Researcher: The target is a RES domain-containing protein from Spirosoma.

Target sequence: MIDVFRITTGPYANDLSGTGAKLVGGRWNRPGISVLYTSSSRALATLEVLVHAPIFAVPKDYFVLTIRLPEDSMQTVPADHLPDGWDATQPPESIKDITEEWIREGRFLVLKVPSAIVLHEYNYLVNPAHPRALEVYTLDKQPYRFDPRLMR

Starting minibinder: SGLTLEEELKFFNEVIKITDDFHILFQLTQKKSGKYEAFLGFVIGGDPFLIDEKIVNREEAVRFIKWARKQKEKHEKGEEPDLDMKSFL

Predicted starting complex, target first:
């Protein structure tokens, strides 16, 4: 078992369904595909939010979740298997084909992908439709506040 | 769109894609009370982050839908969307 981290707002803190990613898409998924995005650390989860958030738009009631994953159902995507520009602000669409194949094959619960924000760190994508998705659970939920010095 | 106004008043989304990792979401949902919740937020890594939300009546909900579509159209033309929810009220 490993622990991964997610920062979200209070209304969504108990939702592991990947509905937000399904609604709008994400770096690794097209709209219509449910994926739960998590990070290897609270610090990485923080940076994944802050690189996008305008200073005035930060919500008041964040939570940091500790989510526990099984380690025996995980596929790793090495950075050297990714196309040039995979870590750009707007990556090539082809990186989404990797994630959609992972979902379509249905073999692994988790896809471990490199972070586009912090080199040599990883984010963990969870397939909420996988048969083993019931083994994924929130271990801990803590109020989270971005330190004001990060919001400058 | 292919939806009637009454279908949209039950549930409405408008999405502005800034990057794959970063979207603006305008959402309207109908409440059990017969009123509506108008939501404006960001979506980052599949998680919504609230900018503003308001409980509104039907006339305000219709204005929210039109206002949200206007912001999408502005973005498509290279203009900055208006993210101040006072604008539709």
């Amino acid at each position: 078992m490993i622990d991964v981290f997610r920062i979200t707002t209070g209304p969504y803190a108990n939702d592991l369904s990947g509905t937000g990613a399904k609604l709008v898409g994400g770096r690794w998924n097209r709209p219509g595909i449910s994926v739960l995005y998590t990070s290897s650390s609270r610090a990485l989860a923080t940076l994944e939010v802050l690189v996008h958030a305008p200073i005035f738009a930060v919500p008041k009631d964040y939570f940091v979740l500790t989510i526990r994953l099984p380690e025996d159902s995980m596929q790793t995507v090495p950075a050297d298997h990714l196309p040039d520009g995979w870590d750009a602000t707007q990556p090539p669409e082809s990186i989404k084909d990797i994630t959609e194949e992972w979902i379509r094959e249905g073999r692994f619960l988790v896809l471990k992908v490199p972070s586009a924000i912090v080199l040599h760190e990883y984010n963990y994508l969870v397939n909420p439709a996988h048969p083993r998705a019931l083994e994924v659970y929130t271990l801990d939920k803590q109020p989270y506040r971005f330190d004001p010095r990060l919001m400058r | 769109s292919g939806l009637t106004l009454e279908e949209e008043l039950k549930f409405f989304n408008e999405v502005i894609k800034i990057t794959d990792d970063f979207h603006i979401l305008f959402q309207l949902t109908q409440k059990k009370s017969g009123k509506y919740e108008a939501f404006l937020g960001f979506v980052i890594g599949g998680d919504p982050f609230l900018i503003d939300e308001k409980i509104v009546n039907r006339e305000e909900a219709v204005r929210f839908i039109k206002w949200a579509r206007k912001q999408k159209e502005k973005h498509e033309k290279g203009e900055e969307p208006d993210l101040d929810m006072k604008s539709f009220l």

Modeller: Every structure here, and every gain, loss or lack of change, is computed rather than measured.

Researcher: Binder H23 rests against target V24 and hydrogen-bonds to its backbone. What does H23K do?

Modeller: Computed binding goes down, so histidine stays. Lysine keeps those interactions and also bonds to the backbone of target G25, while binder D20 loses touch with target P91. The contacts offer no clear explanation.

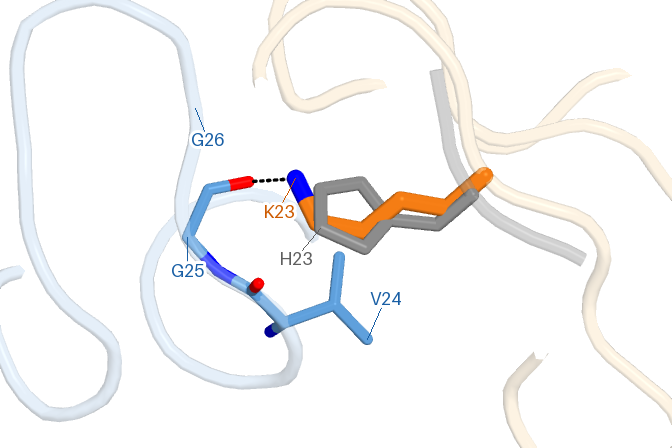
H23K beside target V24, G25 and G26, with the old side chain gray, the new one orange and target residues blue. Throughout, dashed lines are the polar contacts of just the one model drawn; only those that persist from model to model count as bonds in the text.

Researcher: Binder E73, in the second helix, has no lasting contact with the target. What about E73R?

Modeller: Predicted affinity is essentially unchanged, and E73 remains. Arginine makes no lasting contact either, probably why reversing the charge matters little.

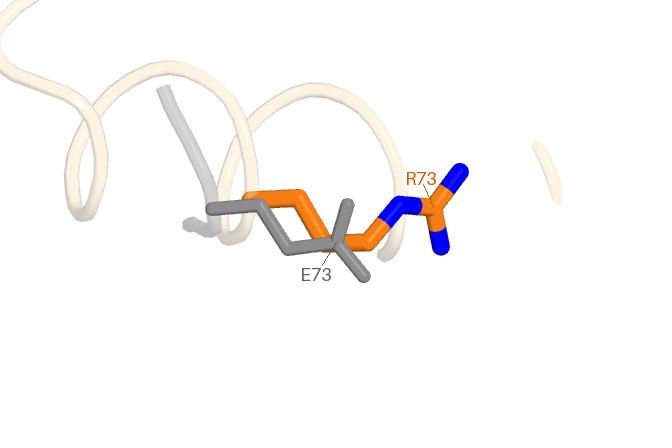
E73R, with no target residue near enough to draw.

Researcher: Binder loop residue D21 forms a salt bridge with target R27, and both it and neighboring F22 touch target H52. How does D21N with F22S fare?

Modeller: That design is predicted to bind far more weakly and is dropped. It cannot be placed reliably on the target. Losing the charge, the aromatic ring or both could be responsible.

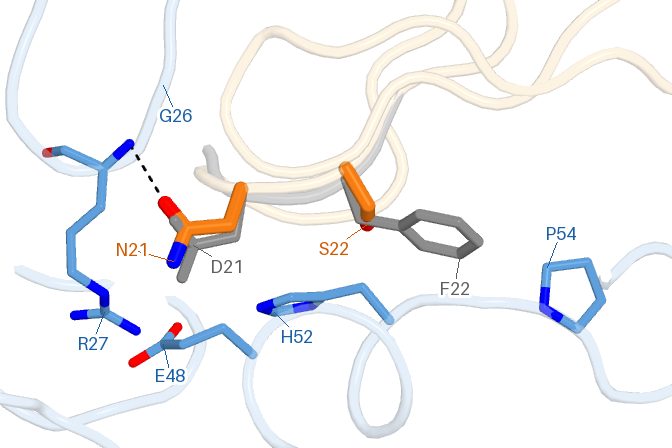
D21N and F22S near target R27, H52 and P54.

Researcher: Next come D20E, H23R and F42I. Binder D20 bonds to target Q90 and the R27 backbone, and pairs with K96. Binder H23 meets target V24, and F42, on the third strand, lies against target P54 and A57.

Modeller: Together they are expected to reduce affinity sharply, and none is kept. E20 retains the R27 and K96 links but loses Q90, R23 still holds V24, and I42 shifts to target P59. Binder L25 also leaves target L23. Disturbed packing may contribute, but no single replacement can be blamed.

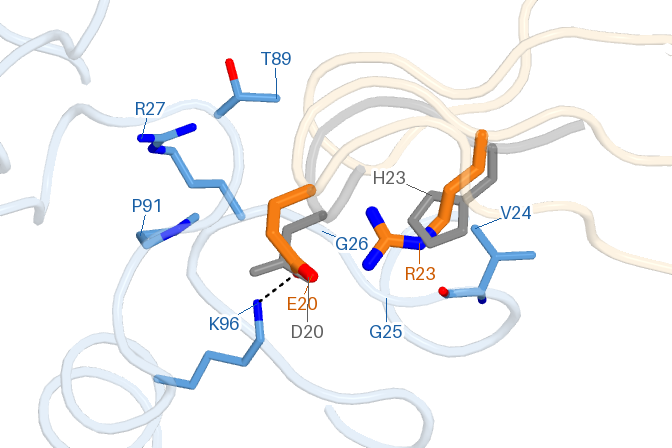
D20E and H23R near target V24, R27, P91 and K96.

Researcher: What about D20Y with F49L? Binder D20 has those polar links, and F49, on the fourth strand, nestles among target I7, T8, V49 and Y62.

Modeller: Computed binding goes down steeply, so the starting sequence remains the working design. No dependable arrangement emerges, perhaps because a salt bridge and aromatic packing are sacrificed together.

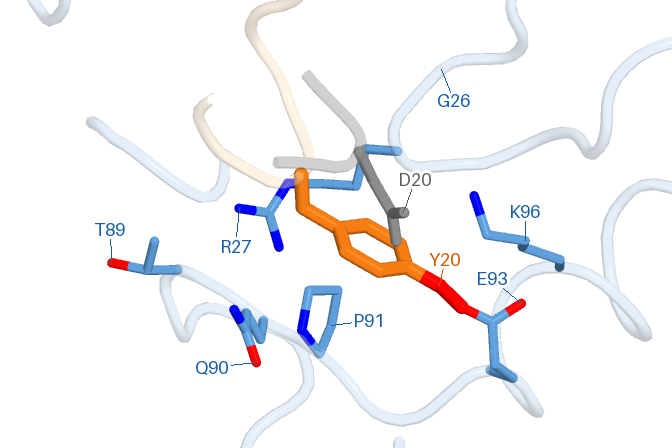
D20Y near target R27, Q90, P91 and K96.

Researcher: And F22D alone, where the binder's ring meets target H52?

Modeller: It is expected to hurt, and F22 stays. Aspartate still reaches H52, but a small charged group probably substitutes poorly for a broad nonpolar face.

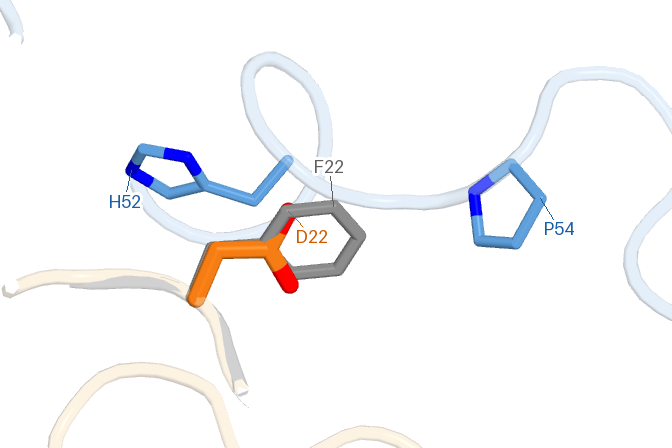
F22D beside target H52 and P54.

Researcher: Binder D47, on the fourth strand, makes a salt bridge with target R6 and a hydrogen bond with T8. What happens with D47N?

Modeller: This is predicted to stabilize the complex and enters the working design. Asparagine hydrogen-bonds to target R6 and the Y37 backbone. Nearby, the binder's P48 backbone bonds to target T8, V43 meets target G20, and I44 trades target H52 for A53. Unlike aspartate, an amide can donate hydrogen bonds, which may seat this strand better.

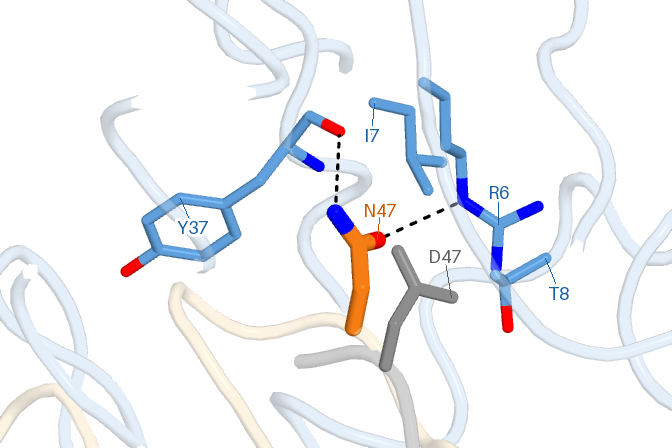
D47N among target R6, I7, T8 and Y37.

Researcher: Now N13F, F39S and G45F. Binder N13 only grazes target L23, F39 contacts target Y12, and loop residue G45 just brushes target Y37.

Modeller: Computed binding goes up, and all three carry forward. F13 settles on L23, binder S39 has no persistent target contact, and F45 lies against target Y37, E48 and N123. The new rings plausibly cover underused surface, though their contributions cannot be separated.

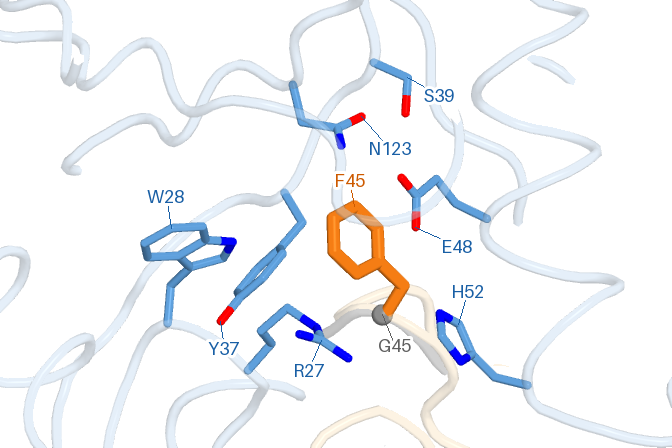
G45F near target R27, Y37, E48 and N123.

Researcher: How about D20V, F49W and I51L? Binder D20 links to target R27, Q90 and K96, F49 occupies the patch around target V49 and Y62, and I51 touches target V58.

Modeller: The combination is predicted to destabilize the complex and is set aside. W49 reaches target F146 and L51 contacts target K60, but V20 loses the backbone bonding and salt bridge. Those losses may outweigh the additions.

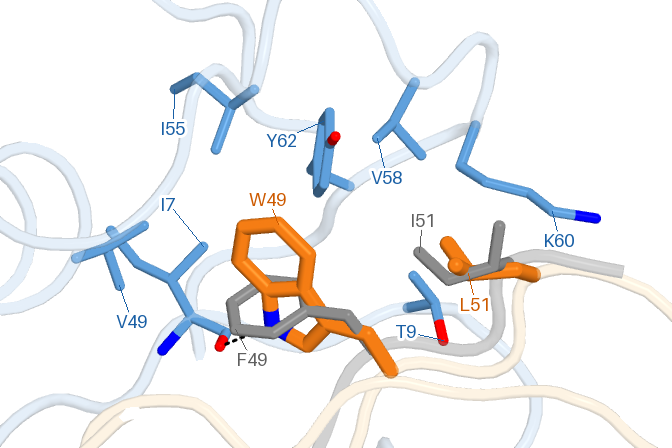
F49W and I51L near target I7, V49, V58, K60 and Y62.

Researcher: What if D20E comes with P48D? Binder D20 has the same partners, and P48 sits against target T8 and Y12.

Modeller: This is predicted to bind more tightly and becomes the working design. E20 preserves the R27 backbone bond and K96 salt bridge. D48 keeps Y12, pairs with target R6 and bonds backbone to backbone with target T9. Replacing proline frees a backbone NH, a plausible benefit, although neither replacement appears alone.

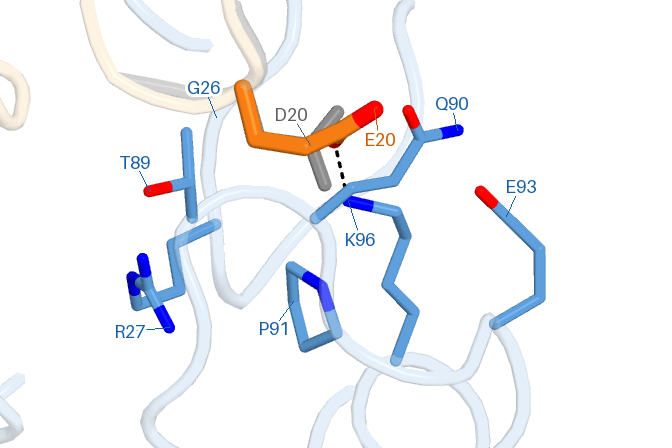
D20E near target R27, P91, E93 and K96.

Researcher: Binder F49 now contacts target I7, T8, T9, V49, I55 and Y62. What does F49L do by itself?

Modeller: Expected affinity is reduced, so phenylalanine stays. Leucine loses I7, V49 and I55, and binder D48 loses its bond to T9. The smaller side chain apparently underfills this hydrophobic patch.

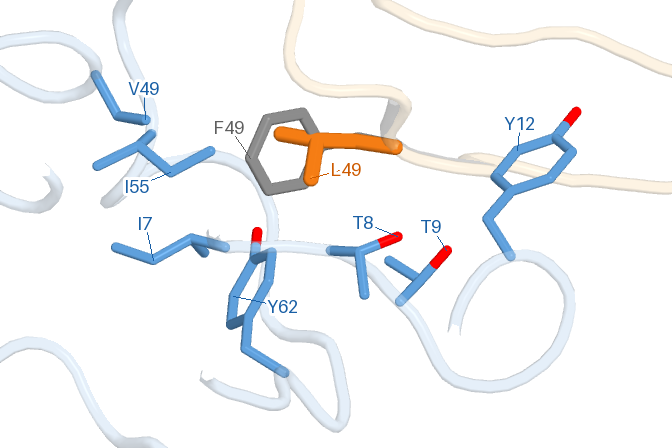
F49L among target I7, T9, V49, I55 and Y62.

Researcher: Binder loop residue G46 bonds through its backbone to target R6. What about G46M?

Modeller: It is expected to hurt badly, and glycine is retained. The binder's placement is too uncertain to read contacts. The loop may need glycine's small size or unusual backbone angles.

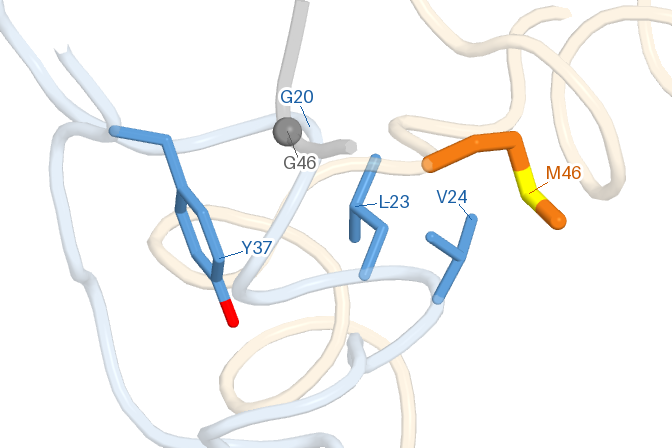
G46M overlaid on the earlier design's pose, near target G20, L23, V24 and Y37.

Researcher: And F22G with N47A? Binder F22 now rests on target A53 and P54, while N47 touches target V49 and bonds to the I7 backbone.

Modeller: The pair is predicted to destabilize the complex greatly and is discarded. Both small residues only skim the target, and binder D48 loses its salt bridge with target R6. Trimming both side chains probably loosens the fit.

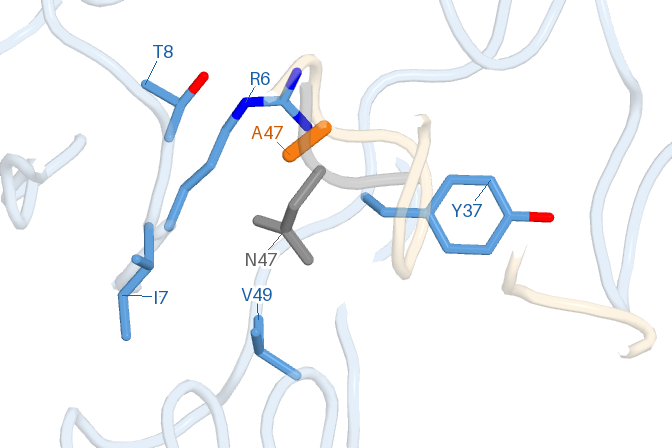
N47A near target R6, I7, T8 and V49.

Researcher: Consider D21W, H23L and D48L. Binder D21 and D48 pair with target R27 and R6 respectively, and H23 bonds to target V24.

Modeller: Computed binding drops a long way, leaving the working design as it is. There is no trustworthy bound structure, but these hydrophobic side chains cannot form the salt bridges, which may explain part of the loss.

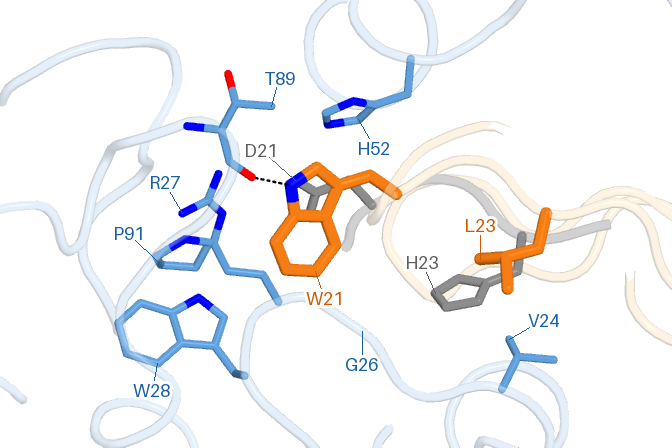
D21W and H23L near target V24, R27 and H52.

Researcher: What does N47Y do, given the binder asparagine's contacts with target I7 and V49?

Modeller: Computed binding holds about level, and N47 stays. Tyrosine touches target R6, I7, Y37, A45 and V49 and hydrogen-bonds to target S39. The wider contact may merely offset losing the I7 backbone bond.

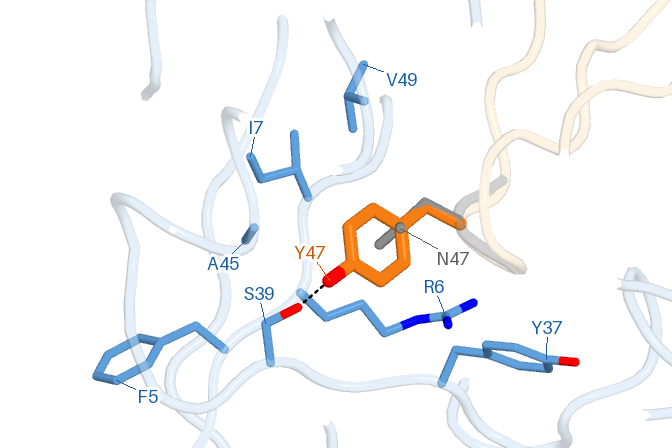
N47Y among target R6, I7, Y37, S39, A45 and V49.

Researcher: And D21W with N47W? Binder D21 meets target R27 and H52, and N47 still meets target I7 and V49.

Modeller: This design is predicted to bind much more weakly and is not adopted. W21 touches target H52 and T89 without the R27 salt bridge, and binder E20 loses its backbone bond to R27. W47 lies against target Y37, T38, S39 and E48. Disruption around R27 is a plausible cause, though either tryptophan could contribute.

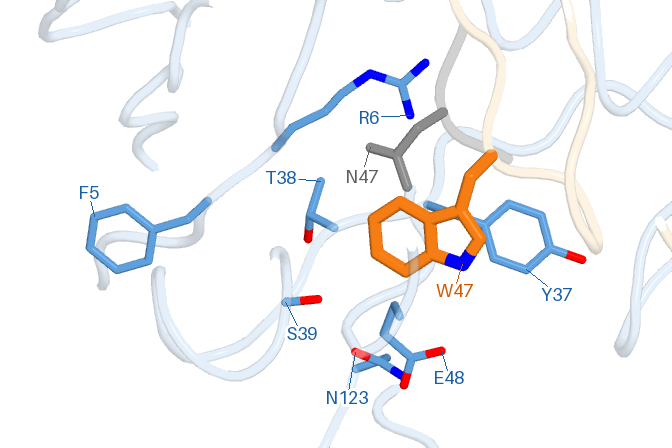
N47W near target Y37, T38, S39 and E48.

Researcher: Which design comes out best overall?

Modeller: The one carrying N13F, D20E, F39S, G45F, D47N and P48D. It is predicted to bind far more tightly than the start, with a confidently modelled interface.

Its sequence: SGLTLEEELKFFFEVIKITEDFHILFQLTQKKSGKYEASLGFVIFGNDFLIDEKIVNREEAVRFIKWARKQKEKHEKGEEPDLDMKSFL

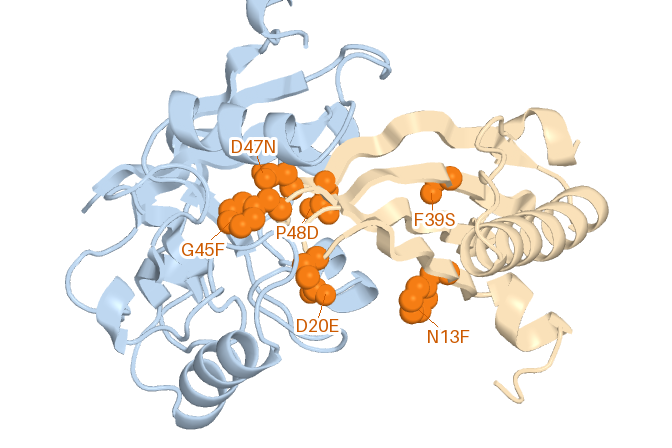
The final complex, with the target pale blue, the binder pale orange and side chains that differ from the start as orange spheres.

Researcher: What does this target want from a binder?

Modeller: The predictions favor acidic residues at binder positions 20, 21 and 48, facing target K96, R27 and R6, along with backbone pairing to target R27 and T9. They favor phenylalanine at 49, against target I7, V49, I55 and Y62, and at 22, beside target A53 and P54. Rings at 13 and 45 also look useful, though their support, like that for the acids, comes from combined replacements.

At binder position 47, neutral asparagine is preferred to aspartate, with tyrosine about equal to asparagine. Histidine is preferred to lysine at 23, and glycine to methionine at 46. The predictions argue against shrinking the binder's F22 or F49, adding bulk at G46, or trading its salt-bridging acids at 20, 21 and 48 for hydrophobic side chains.